Designing a minibinder for Rhizobium invasion associated locus B protein

The site on invasion associated locus B (IalB) protein poses a problem of mixed chemistry. Its strands and neighboring loops place hydrophobic side chains among charged and polar ones, so a binder must cover nonpolar surface without stranding a charge. The starting binder has 67 residues in three helices.

Target: MQKFDDWYYRCIDGKAADGAALTSCEVAQIATVKQGDQDVNILTLAVAKVLAPTATDKKATKQPASELVLTTLVPLNMYLPAGISIDASDKQVVQLAYRNCNQAGCWAQQKLDAKMVSALSKAADGTGHVQMMNGQKVNIKFSLKGLSAALDALQKAASN

Starting binder: SSEEDERIFFMIFKFRAIIFLEDNGYLGEDSDLDEEEVMNMNEEELMQLMQKYYDRYMKELEEEEQQ

A model of the two together, with the target as the first chain:
Amino acid sequence: MQKFDDWYYRCIDGKAADGAALTSCEVAQIATVKQGDQDVNILTLAVAKVLAPTATDKKATKQPASELVLTTLVPLNMYLPAGISIDASDKQVVQLAYRNCNQAGCWAQQKLDAKMVSALSKAADGTGHVQMMNGQKVNIKFSLKGLSAALDALQKAASN
Amino acid sequence: SSEEDERIFFMIFKFRAIIFLEDNGYLGEDSDLDEEEVMNMNEEELMQLMQKYYDRYMKELEEEEQQ
């Protein structure tokens, strides 16, 4: 697993008998907060290339368009309607809606457009904002240092 | 540790895989695959699964283009 300042980069290769194997690459960071005497892993962020949307959005190409998608994981007991918001420096740049929860936590996903990527790439510091079921709002600081270089590596990797 | 971080990152990949499978109708009530099975897979199992369904997705997309 390679690291670009504060962001990890990894790839997983599929095995195919007679053809090009599927490769899945991602860029990720785990952010913690202090809760009393403990550090708690509260926000995991990962960016990956994913397959294009369903056929209703696509015409006449045999290769789906690759796009960057941010996936986030938070613990259980979140107020789901609030979603997750991400700031670059002091400006909100991404809003994510939750997809599902299971024993590992709640996750949300958002497609990243060029403006979002630019804003995240220009900043050194990020903040995630979540709301707990009890109404408490939690702000989770994380680093954007190395994200631009890690995304560059991700864009050059084989499609997953 | 870096090993624990790798486990967490692999869990994120599982969530992306589940989203792809759900959005394309490959997971759930009319399928022999459910979310719990995916969550219990190791890395090799998950990549084999994703290769299978990616190939199926691409074949279905090609068939629609030929109509």

All structures and binding effects described here are inferred by computation, not observed in experiments. Each design mutates the running best, initially the starting binder, and is compared with it.

1. F15V/M39N is disfavored by the calculation, and no reliable complex emerges. Binder Phe15, in helix 1, had rested on target Leu73 and Trp107, whereas Met39 in helix 2 only grazed target Asn102. Valine may be too short to cover that hydrophobic patch, though the two mutations are not separated.

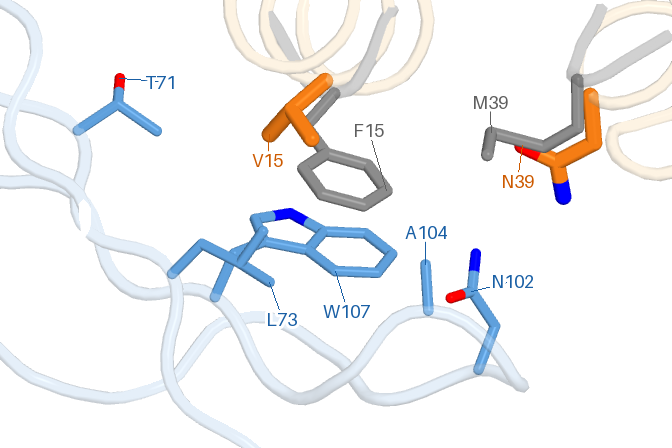
F15V/M39N overlaid on the earlier pose near target Leu73, Asn102 and Trp107, with old side chains gray, new ones orange and target residues blue. The close-ups each come from a single predicted structure, whose polar contacts are dashed; the text follows the consensus of the predictions, so the two can differ.

2. The calculation disfavors F20Y/Y54F, leaving the binding mode uncertain. Binder Phe20 and Tyr54, in helices 1 and 3, both lay against target Leu51, with Tyr54 also reaching target Leu22. One ring gains a hydroxyl and the other loses one; either change could be responsible.

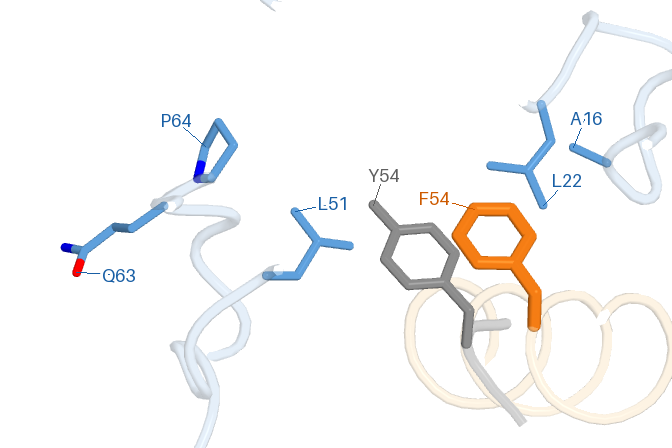
Y54F near target Leu22 and Leu51.

3. E22S/E43D/Y54F is disfavored and yields no dependable pose. Binder Glu22 had formed a salt bridge with target Arg99, and Glu43 with target Arg10. Serine lacks the charge and aspartate shortens the reach. Y54F recurs from design 2, making it suspect without isolating it.

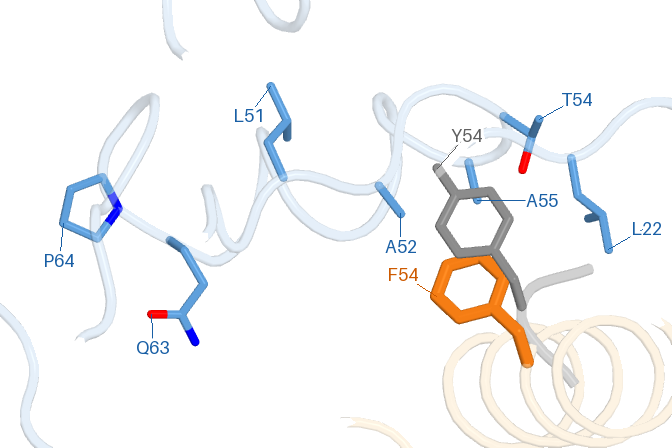
Y54F with target Leu22, Leu51 and Pro64.

4. F15M/F20W/D55K is strongly favored by the calculation and becomes the running best. Binder Met15 keeps contact with target Trp107 but gives up Leu73. Trp20 still lies on target Leu51 and adds a hydrogen bond to its backbone, something an indole NH can offer and phenylalanine cannot. Lys55 pairs with target Asp18, where the old aspartate had no lasting partner. All three may contribute.

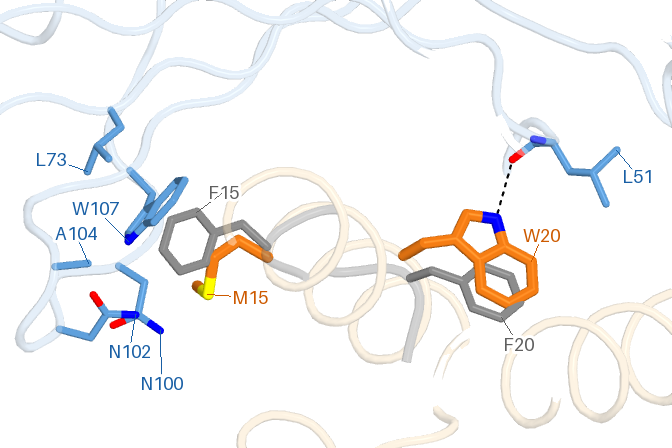
F15M and F20W near target Leu51, Leu73 and Trp107.

5. For N24H/E35D the calculation is essentially indifferent, so the running best stands. Binder position 24 only brushes target Pro53 with either side chain. In helix 2, the shorter Asp35 loses the hydrogen bond Glu35 made to target Asn100. That bond may matter little, or a new salt bridge from binder Glu6 to target Arg10 may compensate.

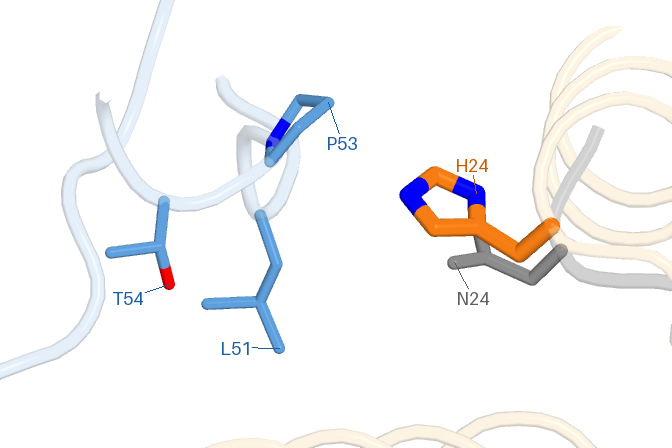
N24H beside target Pro53 and Thr54.

6. E4N/M15L/I19Y is disfavored. Binder Glu4 was scarcely engaged, and Leu15 still meets target Trp107. The clearest change is at binder position 19, where tyrosine retains target Gln109 but loses isoleucine's contact with target Arg99. The ring may fit poorly there, although it is not tested alone.

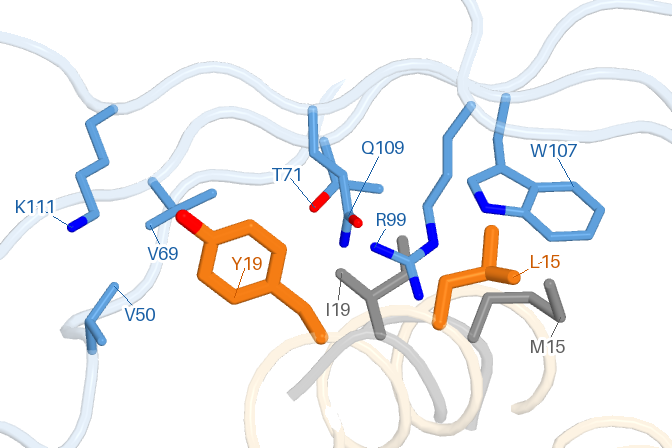
I19Y and M15L near target Arg99, Trp107 and Gln109.

7. E65Q makes no appreciable difference to the calculation and is not kept. Near the end of helix 3, binder Glu65 had skimmed target Lys62; glutamine instead hydrogen-bonds to the backbone of target Thr61. A bond at this edge may gain little over one to water.

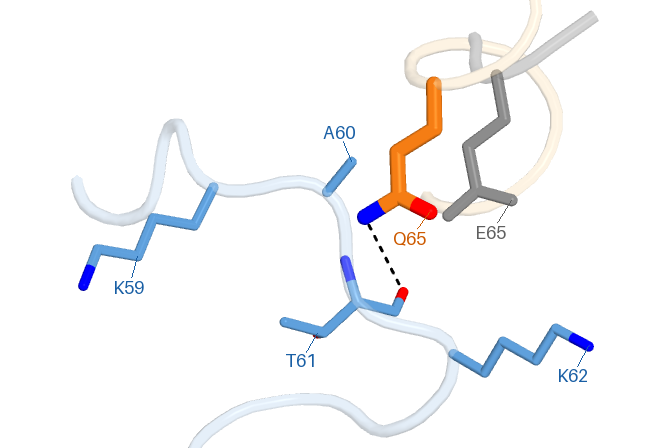
E65Q near target Thr61 and Lys62.

8. The calculation disfavors I8R/E65N. Binder Arg8 touches target Ile30 as isoleucine did, but brings charge to a hydrophobic neighbor, while Asn65 finds no steady partner. Elsewhere, binder Trp20 loses its hydrogen bond and Tyr57 its packing, both with target Leu51, suggesting that the disturbance spreads.

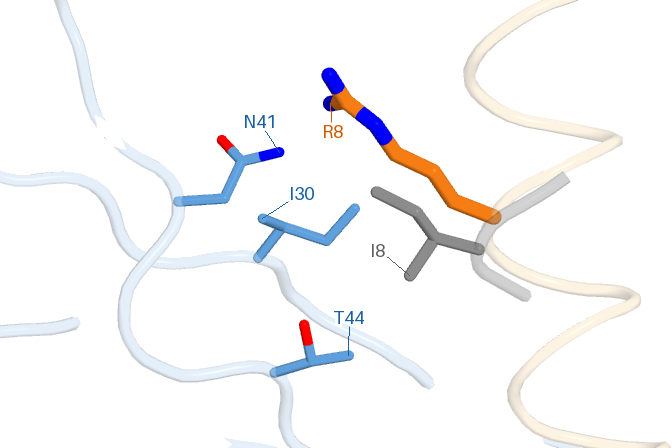
I8R beside target Ile30.

9. E4Y/M15L is strongly disfavored, with no trustworthy complex. Binder Glu4 had only brushed target Asn41, and Met15 lay on target Trp107. Leu15 was compatible with a pose in design 6, so the bulky Tyr4 or the combination may be at fault; the old contacts do not settle it.

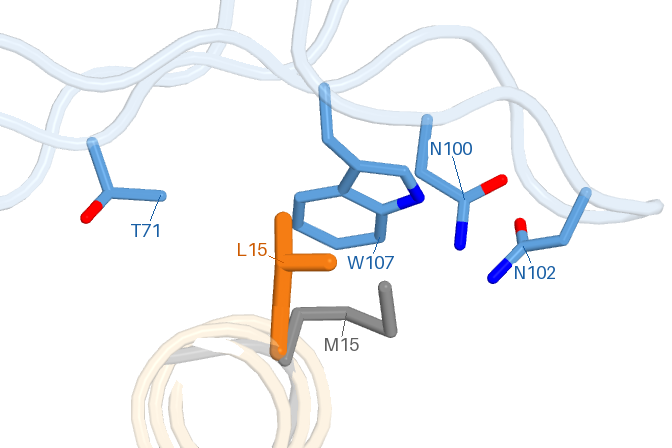
M15L overlaid on the earlier pose near target Trp107.

10. Y57L/M58W is strongly disfavored by the calculation, and the binder docks differently. In helix 3, Tyr57 had contacted target Leu51, Thr54 and Pro64 and hydrogen-bonded to the Ala52 backbone, while binder Met58 also touched Pro64. Neither replacement holds a contact, suggesting that hydrophobicity alone does not satisfy this loop region.

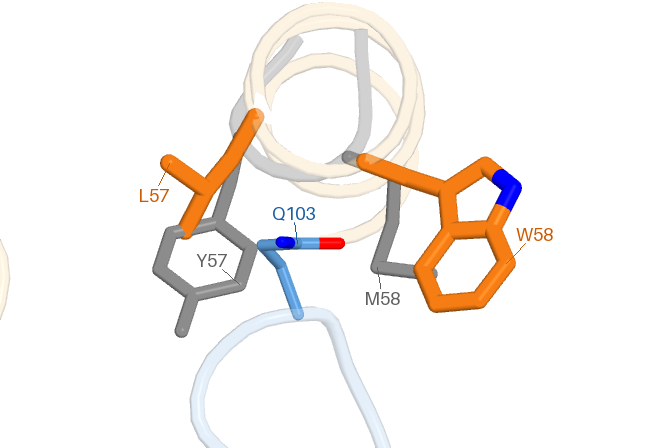
Y57L/M58W with target Gln103, the old binder overlaid on the new pose.

11. The calculation strongly disfavors W20V/Y57W. Binder Val20 merely grazes target Val50, losing both the packing and the hydrogen bond at target Leu51. Binder Trp57 meets target Pro53 and Pro64 but abandons Leu51 and the Ala52 backbone. The combined retreat from this segment plausibly explains the result.

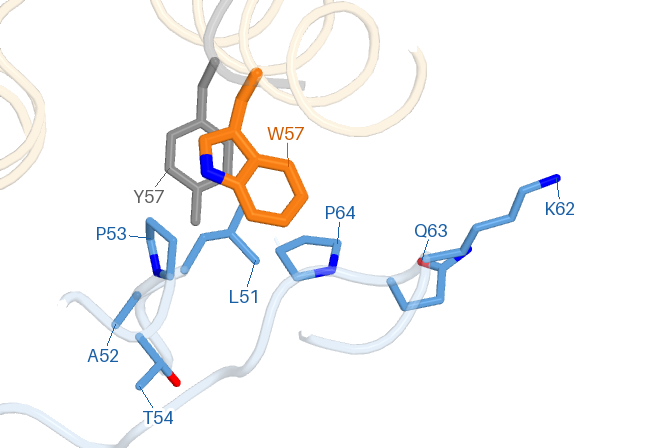
Y57W near target Leu51, Ala52, Pro53 and Pro64.

12. I12R/N24V is disfavored, and the pose shifts. Binder Ile12 had nestled against target Thr44, Ala46, Thr71 and Trp107. Arginine keeps Thr71 but turns toward target Ser24 and Glu26, forming a hydrogen bond and a salt bridge; binder Val24 loses an already faint contact. The new polar bonds apparently do not repay the disrupted fit.

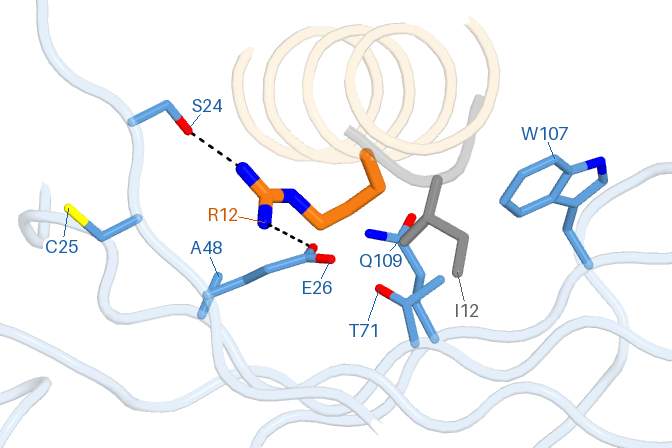
I12R near target Ser24, Glu26, Thr71 and Trp107.

13. D23P alone is strongly disfavored. Binder Asp23 had formed a salt bridge with target Arg99, which proline trades for contact with target Pro53. Proline also lacks a backbone NH and can distort helix 1, so both charge loss and strain may contribute.

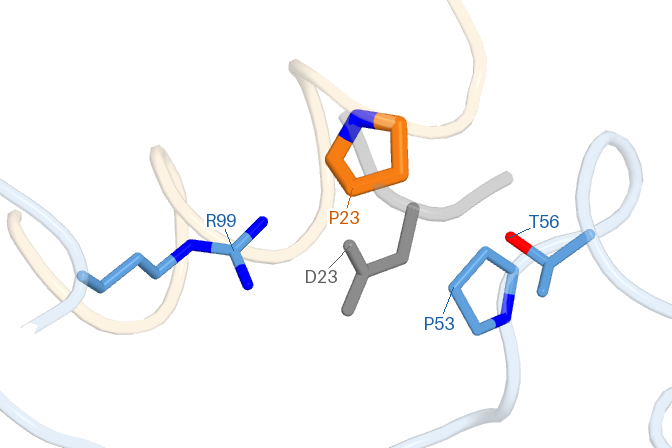
D23P with target Pro53 and Arg99.

14. Y57K is favored by the calculation and is carried forward. Binder Lys57 preserves contact with target Leu51, gives up Thr54 and Pro64, and packs against Pro53, with the backbone hydrogen bond moving from Ala52 to Pro53. A flexible hydrocarbon stem ending in a donor appears to suit this loop. Binder Trp20 also gains contact with target Val50.

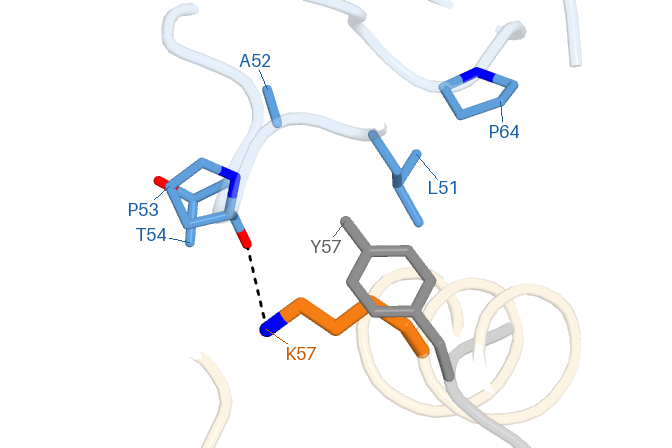
Y57K near target Leu51, Ala52 and Pro53.

15. W20L/E43Q is strongly disfavored. Binder Leu20 loses tryptophan's hold on target Val50 and Leu51, including the hydrogen bond. Binder Gln43 stays on target Ile12 and adds a bond to the target Asp13 backbone. As in design 11, shrinking position 20 is the likelier cause.

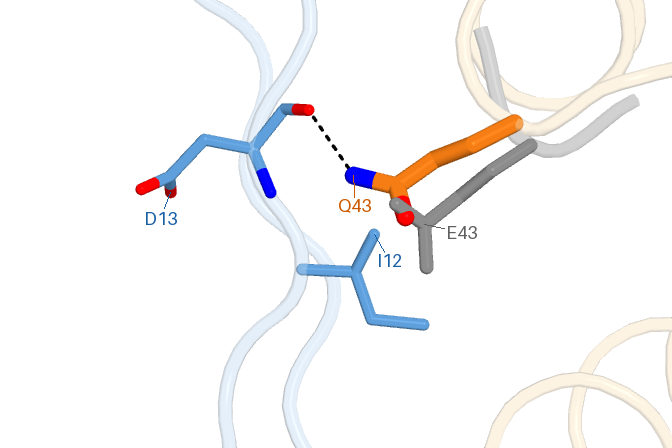
E43Q beside target Ile12 and Asp13.

16. The calculation strongly disfavors I12Y/Q51K and finds no convincing pose. Binder Ile12 had fitted against target Thr44, Ala46 and Trp107, and binder Gln51 against target Leu22. Tyrosine may crowd the first site, while lysine brings charge to the second; their effects cannot be disentangled.

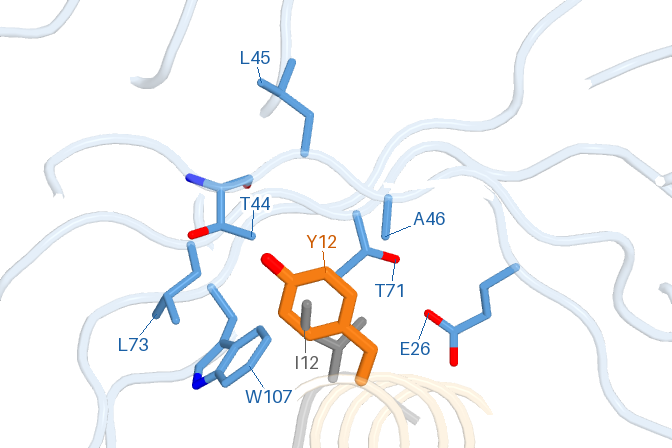
I12Y near target Thr44, Ala46 and Trp107.

17. M58E/E65Q is favored and becomes the running best. Binder Glu58 keeps methionine's contacts with target Leu51 and Pro64, Gln65 grazes target Ala55, and binder Tyr54 gains a hydrogen bond to the target Leu51 backbone. E65Q was neutral in design 7, which hints at a role for Glu58, but the background has since changed.

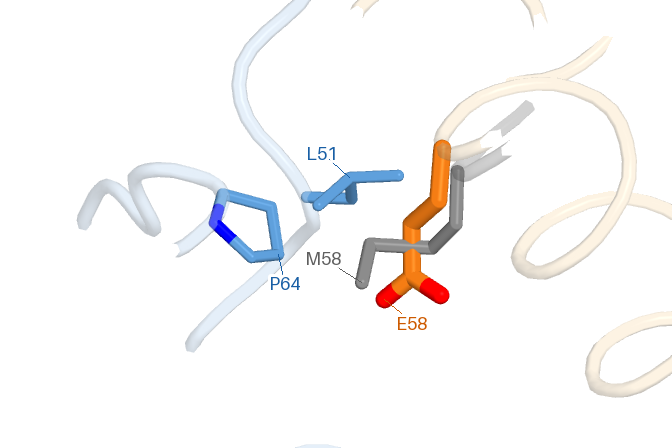
M58E beside target Leu51 and Pro64.

18. F9A/E43Q is favored by the calculation and is retained. Binder Phe9 had touched target Met1, Tyr8, Arg10 and Ala28; alanine keeps only Arg10. Binder Gln43 exchanges a salt bridge with Arg10 for a hydrogen bond to the target Asp13 backbone, and binder Phe13 gains contact with target Ser24. Removing the ring may let the helices settle differently, but neither mutation is isolated. The result strengthens the case against Leu20 in design 15.

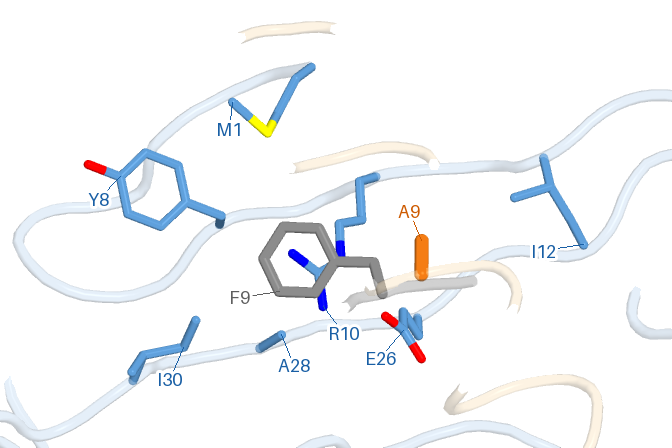
F9A near target Met1, Tyr8, Arg10 and Ala28.

Design 18 is the best overall, carrying F9A/F15M/F20W/E43Q/D55K/Y57K/M58E/E65Q. The calculation strongly favors it over the starting binder and models its interface with confidence.

Final binder: SSEEDERIAFMIFKMRAIIWLEDNGYLGEDSDLDEEEVMNMNQEELMQLMQKYYKRKEKELEEEQQQ

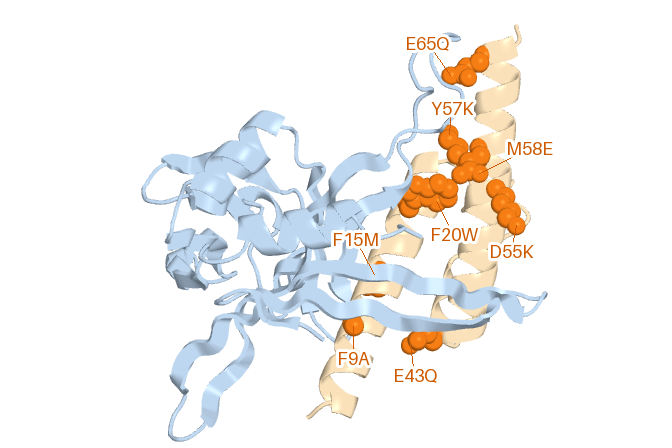
The final complex, with the target pale blue, the binder pale orange and side chains that differ from the start as orange spheres.

For this target, the predictions favor a helix 1 that combines hydrophobic packing with matched charges. Binder Met11, Ile12 and Met15 gather around target Trp107, and binder Phe13 covers target Ile12. Binder Arg16 pairs with target Glu26, while Ile19 and the acidic Glu22 and Asp23 engage target Arg99. Position 20 appears to need a large ring with a hydrogen-bond donor, tryptophan, for target Val50 and Leu51.

In helix 3, the predictions favor side chains that can pack and also reach the target's backbone: Gln43 at target Asp13, Gln48 at target Lys15 and, best supported, Lys57 at target Pro53. Binder Met47 and Gln51 cover target Leu22, and binder Tyr54 and Glu58 adjoin target Leu51. Binder position 9 can be small when paired with Gln43.

The predictions argue against proline at binder position 23. Less firmly, because these mutations come in combinations, they argue against valine or leucine at 20 and 57, tryptophan at 57, arginine or tyrosine at 12, valine at 15 and removal of the Tyr54 hydroxyl.